# Reshaping a minibinder against FliW

The target was the flagellar assembly factor FliW from an unclassified Butyrivibrio, possibly a single domain of it, and the binder was a 72-residue miniprotein. All structures here were computed, and every statement about binding rests on a prediction rather than a measurement.

Target sequence: MKLNTRIFGEIDIEDEKIITMPFGLVGFPDLQKFALIHDKDKPVGAVWYLQSMDDPDIALPVIDPLCVKPNYNPQINEDDVELLEPLTNKNLLMLVTISVPEDITNMTVNLNAPILINVDTGKGAQIEIVWGKEEYVTKYPIYDYLKGIRE

Starting design: MNYKDFRGGDPEKLRKFMENFSKIAEEYKKEYPGPDELTEETVEEFFKELGLASPRIVRIFLFLYGTIVRRN

Computed backbone of the complex, before any changes:
Amino acid sequence: MKLNTRIFGEIDIEDEKIITMPFGLVGFPDLQKFALIHDKDKPVGAVWYLQSMDDPDIALPVIDPLCVKPNYNPQINEDDVELLEPLTNKNLLMLVTISVPEDITNMTVNLNAPILINVDTGKGAQIEIVWGKEEYVTKYPIYDYLKGIRE
Amino acid sequence: MNYKDFRGGDPEKLRKFMENFSKIAEEYKKEYPGPDELTEETVEEFFKELGLASPRIVRIFLFLYGTIVRRN
């Protein structure tokens, strides 16, 4: 699938690598098709972009929550991940969205609403966790992590 | 369900893989430059050499390989 994106110019993503999210993302319920893109020019590879294939102007920065919170272990409602079946311990990719304010020292991730992707089927969903909300907040600070992995 | 029961494998290996994906992909391409060489077997063998092999990392790498772009 070819798309001329705002950030990355023209991209051509194999159909098998298109992620389908039938319920969209928080703030973007109508965007259903995405591609995960890694910016080769960044010196630190922890940040990925979830590029909308429906709206070429929209790409959300994302990161594996284990990079910023190694003990991340929320409880998730099994009904919320039914569309991801057959989900196994070898095909789940979990990501969280990064909020990048004007003052980048206030960058956060949303630990309350992880994005789950079955990499065998290309289906994904952003879901709200059911347990751990006191620890897994919507604006979890990550600037110290990002500064610490720059060399 | 609890994420720890479902994530499987070694979470530190996955973290290192995700943090270093561009470097890993460039090294993989140097060893396996042909488009027909991208297979589960070559990916698994490559990650064994790095000490990062797991069935999960192999599946995720196969899914993500070739999605690296430059900014305009």

The binder's N-terminal loop ran along target residues 72–76, with its Tyr3 against the target's Leu66, Tyr72, Pro74, Leu92 and Met94. Helix 1 lay over target Trp48 and Cys67, helix 3 faced target Ile19, Leu93 and Val119, and the C-terminal tail followed target residues 36–40. Each variant was compared with the working design, the best found up to that point.

## Leu14→Lys + Thr67→Glu

Leu14, in helix 1, grazed target Asp64, while Thr67, in the tail, hydrogen-bonded to the backbone of target Leu36. Predicted affinity was far lower, and the pair was dropped. No reliable binding mode emerged. A long, charged glutamate may be a poor substitute for threonine so near the target's backbone, though Lys14 could also be responsible.

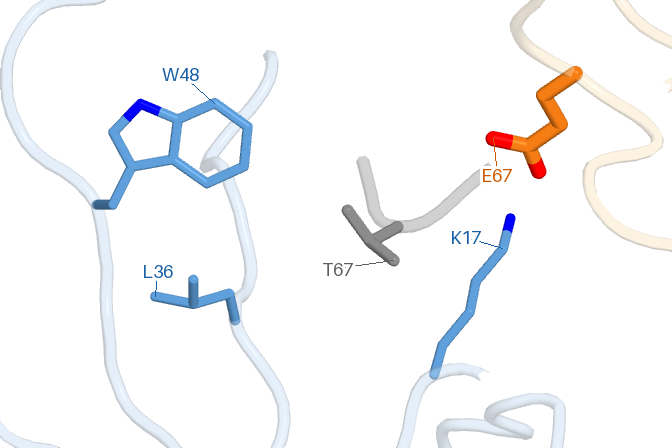
Thr67→Glu overlaid on the earlier pose near target Lys17, Leu36 and Trp48, with the old side chain gray, the new one orange and target residues blue. Only one of the repeated predictions is pictured each time, with dashes for its possible hydrogen bonds; the description keeps to bonds found in a majority of the models.

## Phe21→Met + Leu64→Lys

Phe21 of helix 1 rested on target His38 and Trp48, and Leu64 of helix 3 on target Leu36 and Trp48. This variant was discarded with much lower predicted affinity. Its placement was uncertain, plausibly because the hydrophobic patch around target Trp48 lost an aromatic partner and was offered a charge.

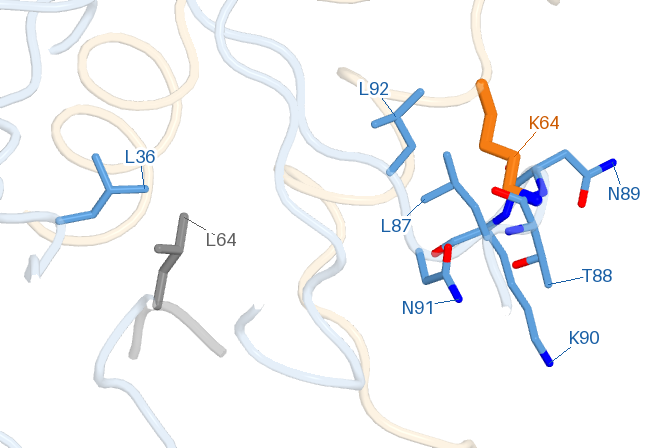
Leu64→Lys overlaid on the earlier pose, with target Leu36 and residues 87–92.

## Arg70→Gln + Arg71→Leu

In the tail, Arg70 brushed target Phe8, Asp39 and Asp41, and Arg71 formed a salt bridge with Asp39. Predicted affinity was about the same, so the working design stayed. Gln70 hydrogen-bonded to target Asp41, while Leu71 lay against target Phe8 and Asp39 and bonded to the latter through its backbone. These contacts may have offset the lost salt bridge.

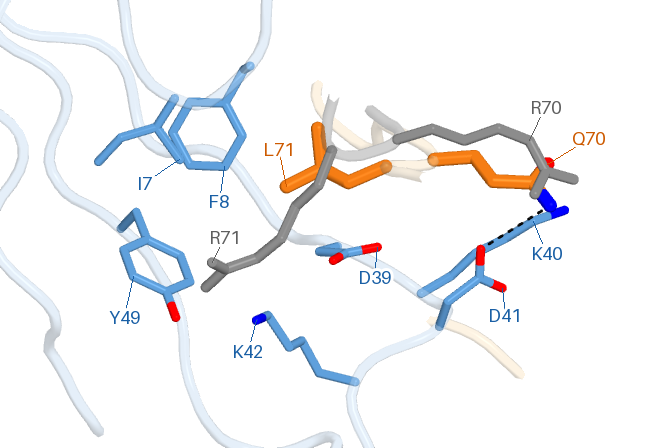
Arg70→Gln + Arg71→Leu beside target Phe8, Asp39 and Asp41.

## Arg56→Lys + Phe63→Ser

Within helix 3, Arg56 leaned on target Lys90 and hydrogen-bonded to the backbone of target Leu92. Phe63 covered target Lys17, Ile19 and Val119. Predicted affinity fell sharply, and neither mutation was kept. The complex could not be modelled with confidence. Serine would leave most of the nonpolar surface under the ring uncovered, although the loss of arginine may have mattered too.

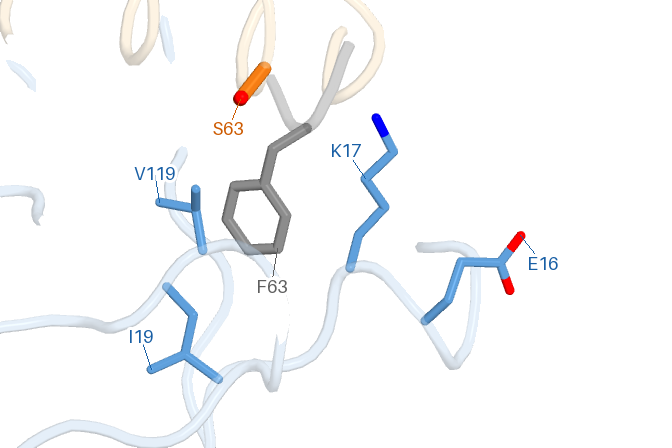
Phe63→Ser with target Lys17, Ile19 and Val119.

## Val69→Leu + Arg71→His

Val69, in the tail, touched target Phe8 and Ile37 and paired its backbone with target His38. Arg71 had its salt bridge to target Asp39. Predicted affinity hardly moved, and the variant was set aside. Leu69 held no lasting contact and His71 only skimmed target Phe8, so the contacts do not explain this tolerance.

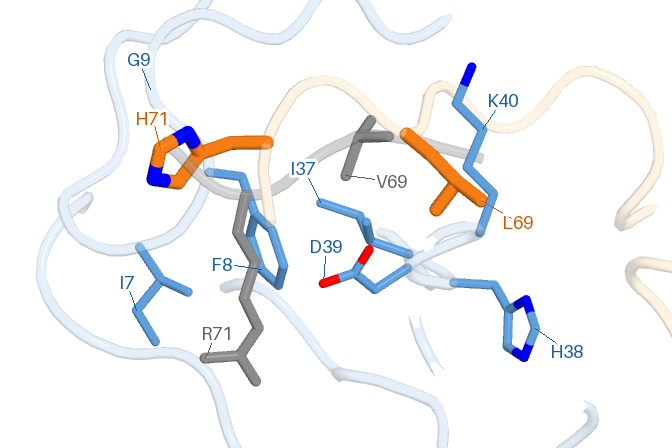
Val69→Leu + Arg71→His near target Phe8, Ile37, His38 and Asp39.

## Phe63→Ile + Val69→Ala

These mutations shrank the helix 3 ring over target Lys17, Ile19 and Val119 and the tail valine against target Phe8 and Ile37. The variant had lower predicted affinity and was not retained. Ile63 reached only target Val119. Ala69 bonded backbone to backbone with target His38 and Lys40 and kept Phe8, but lost Ile37. Hydrophobic character alone apparently could not replace the lost coverage.

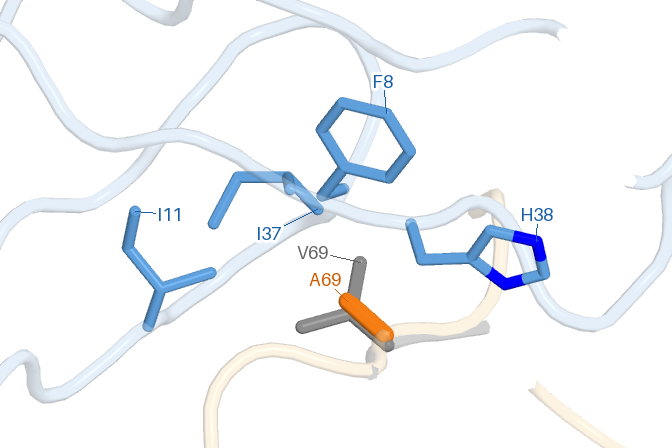
Val69→Ala with target Phe8, Ile11, Ile37 and His38.

## Glu19→Ile + Leu64→Val

Glu19, in helix 1, touched target Cys67 and hydrogen-bonded to target Tyr145 and, backbone to backbone, Gly45. Leu64 sat on target Leu36 and Trp48. With predicted affinity essentially level, the working design stood. Ile19 met target Ile149 instead, and Val64 still reached target Trp48, suggesting that a smaller nonpolar residue could serve at 64.

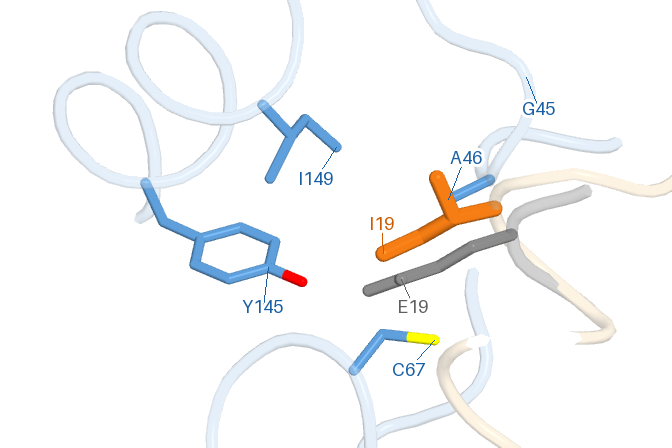
Glu19→Ile among target Gly45, Cys67, Tyr145 and Ile149.

## Met18→Trp + Phe47→Leu

Met18, in helix 1, lay against target Trp48, Asp64 and Leu93, while Phe47, in helix 2, had no persistent contact with the target. Predicted affinity was higher, and both mutations entered the working design.

Trp18 kept the methionine's partners, added target Ala46 and Cys67, and hydrogen-bonded to Asp64. An indole offers a broad nonpolar face and an NH donor, which suits a hydrophobic site bordered by an acid. Leu47 remained out of contact. Trp18 was therefore the likelier cause, though it was never tested alone.

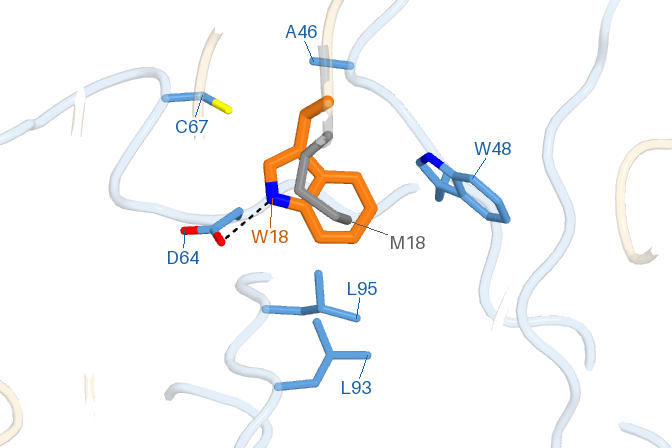
Met18→Trp with target Ala46, Trp48, Asp64, Cys67 and Leu93.

## Met1→Gln + Glu26→Asp

The N-terminal Met1 rested on target Glu78, and Glu26 in helix 1 formed a salt bridge with target Lys40. There was little change in predicted affinity, and the pair was not adopted. Gln1 only brushed Glu78, while Asp26 preserved the salt bridge, so the shorter acid seemed sufficient.

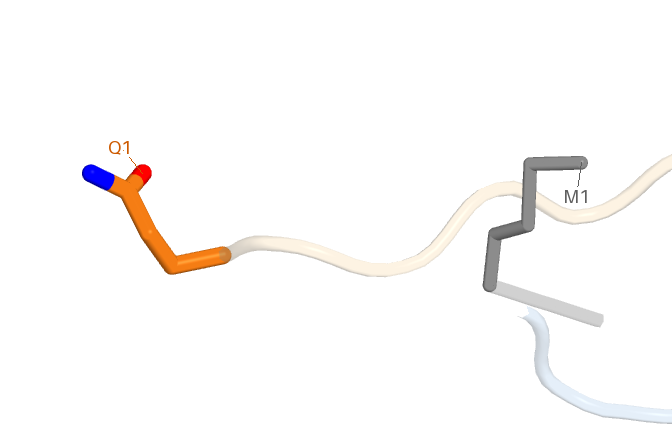
Met1→Gln with the old binder overlaid on the new pose and no target residue near enough to draw.

## Pro55→Lys + Phe63→Glu

Pro55 of helix 3 sat against target Lys90, and Phe63 against target Lys17, Ile19 and Val119. Much lower predicted affinity ruled the variant out. It had no dependable pose. Glutamate probably could not reproduce the ring's packing, and Lys55 may have been repelled by target Lys90.

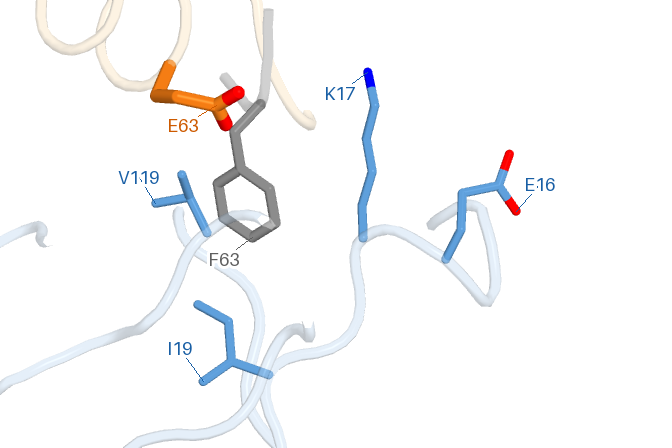
Phe63→Glu beside target Glu16, Lys17, Ile19 and Val119.

## Glu26→Lys + Phe63→Met

This pair reversed the helix 1 charge that bridged to target Lys40 and put a flexible chain in place of the ring on target Lys17, Ile19 and Val119. Predicted affinity dropped steeply, leaving the working design in place. No convincing complex was obtained. Repulsion from target Lys40, poorer packing at binder position 63, or both could account for it.

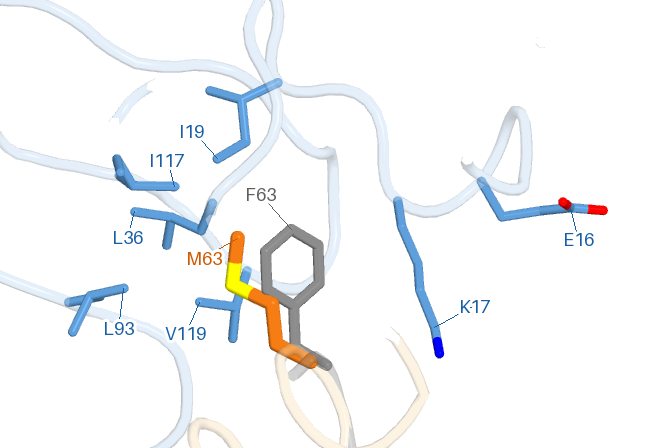
Phe63→Met with target Lys17, Ile19, Leu93 and Val119.

## Asn2→Ala + Tyr65→Arg

Asn2, in the N-terminal loop, now had no stable target contact. Tyr65, just past helix 3, hydrogen-bonded through its backbone to target Lys17. The variant was rejected, its predicted affinity far lower. Ala2 gained packing and a backbone bond with target Glu78, but Arg65 scarcely reached Lys17, and the binder's Arg71 lost its salt bridge to target Asp39. Replacing the ring with a positive charge near a lysine may have unsettled the tail.

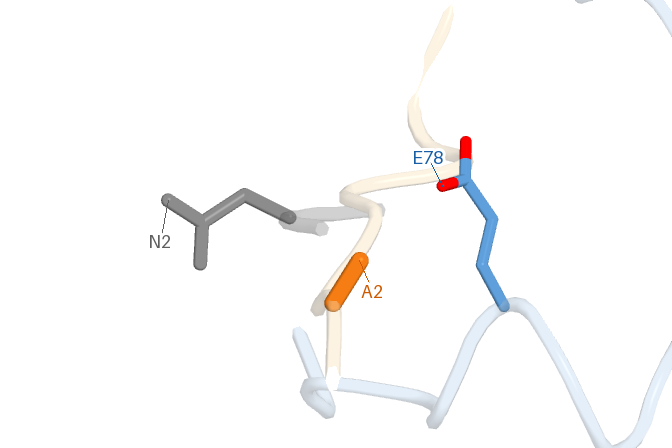
Asn2→Ala beside target Glu78, with the old binder overlaid on the new pose.

## Ser22→Pro + Tyr65→Phe

Ser22, in helix 1, hydrogen-bonded to target His38, and Tyr65 made its backbone bond to target Lys17. Predicted affinity rose, and this variant became the working design.

Pro22 gave up the hydrogen bond and settled against target Gly45, while Phe65 kept the bond to Lys17. The binder's Trp18 exchanged packing on target Ala46 for a backbone hydrogen bond with it. Proline often disrupts helices, but here it may have fitted helix 1 to the target's loop. The two mutations' contributions could not be separated.

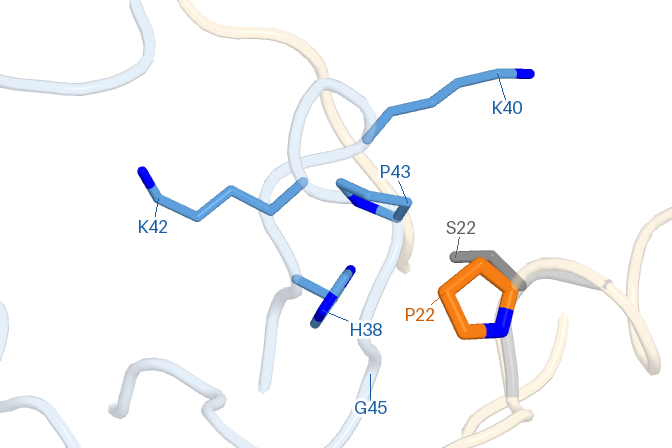
Ser22→Pro near target His38, Pro43 and Gly45.

## Gly66→Pro + Thr67→Ser

At the start of the tail, Gly66 lightly touched target Lys17 and Thr67 bonded to the backbone of target Leu36. Predicted affinity was much lower, and both were abandoned. The binder found no trustworthy placement. Serine retains a hydroxyl, so proline's restriction of a flexible backbone is a plausible cause, but threonine's particular shape may also matter.

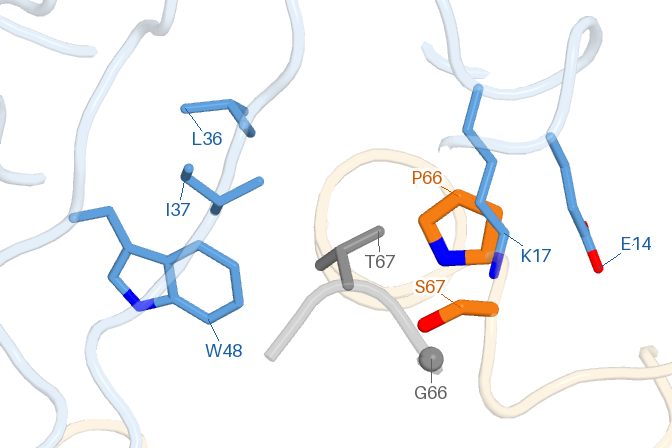
Gly66→Pro + Thr67→Ser overlaid on the earlier pose near target Lys17, Leu36 and Ile37.

## Phe63→Lys + Leu64→Met

These helix 3 neighbours covered target Lys17, Ile19 and Val119 (Phe63) and target Leu36 and Trp48 (Leu64). Predicted affinity declined, so the pair was left out. Met64 kept the leucine's partners. Lys63 lay along target Lys17 and Val119 and bonded to the backbone of target Glu16, but missed Ile19, as isoleucine had. This again suggested that the ring's breadth mattered.

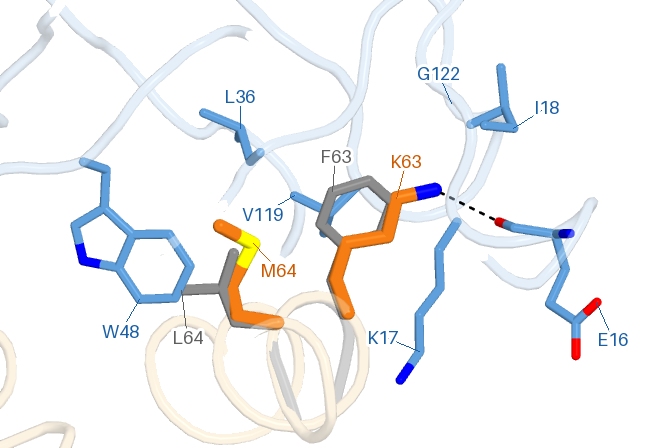
Phe63→Lys + Leu64→Met with target Glu16, Lys17, Leu36, Trp48 and Val119.

## Val69→Pro + Arg70→Lys

Val69 touched target Phe8 and Ile37 and made backbone bonds with target His38 and Lys40. Arg70 lay against Lys40 despite their like charges. Predicted affinity was lower, and the working design was retained. Pro69 met target Ile11 and Ile37 but lost the backbone bonds, and Lys70 merely grazed target Glu10. Leu69 had shed its contacts without penalty, so those bonds are an incomplete explanation, and proline's rigidity may have contributed.

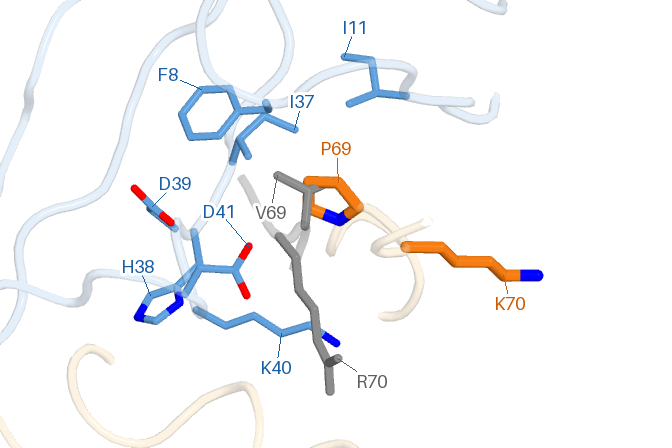
Val69→Pro + Arg70→Lys near target Ile11, Ile37, His38 and Lys40.

## The resulting design

The best design overall carried Met18→Trp + Ser22→Pro + Phe47→Leu + Tyr65→Phe. Its interface was modelled with confidence, and its predicted affinity was far higher than the starting design's.

Final design: MNYKDFRGGDPEKLRKFWENFPKIAEEYKKEYPGPDELTEETVEEFLKELGLASPRIVRIFLFLFGTIVRRN

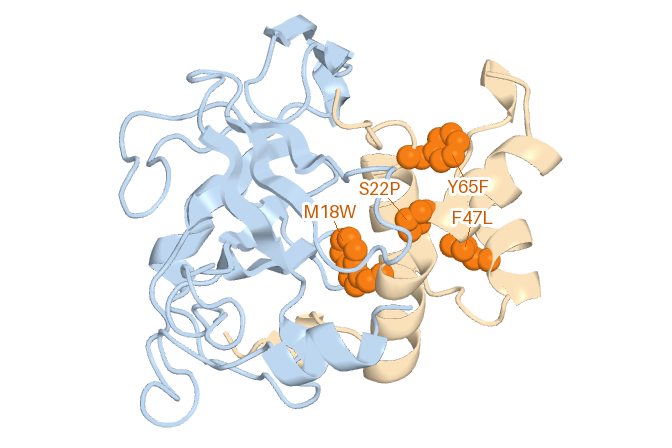
The whole final complex, with the target pale blue, the binder pale orange and side chains that differ from the start as orange spheres.

## What FliW wants from a binder

The predictions favored large aromatics at two binder positions: tryptophan at 18, covering target Trp48 and Leu93 while bonding to Asp64, and phenylalanine at 63, spanning target Lys17, Ile19 and Val119. Every variant that replaced Phe63 had lower predicted affinity, although each carried a second mutation. The binder's Tyr3 and Phe6 also packed against the target, but were never varied.

Around this core, the predictions favored a nonpolar binder residue at 64, proline at 22 together with phenylalanine at 65, an acid at 26 facing target Lys40, and Gly66 and Thr67 left intact. Binder positions 1, 19 and 71 appeared more forgiving.

As far as paired mutations can show, the changes to avoid in the binder were loss of the ring at 63, positive charge at 26, 64 or 65, glutamate at 67, and proline at 66 or 69.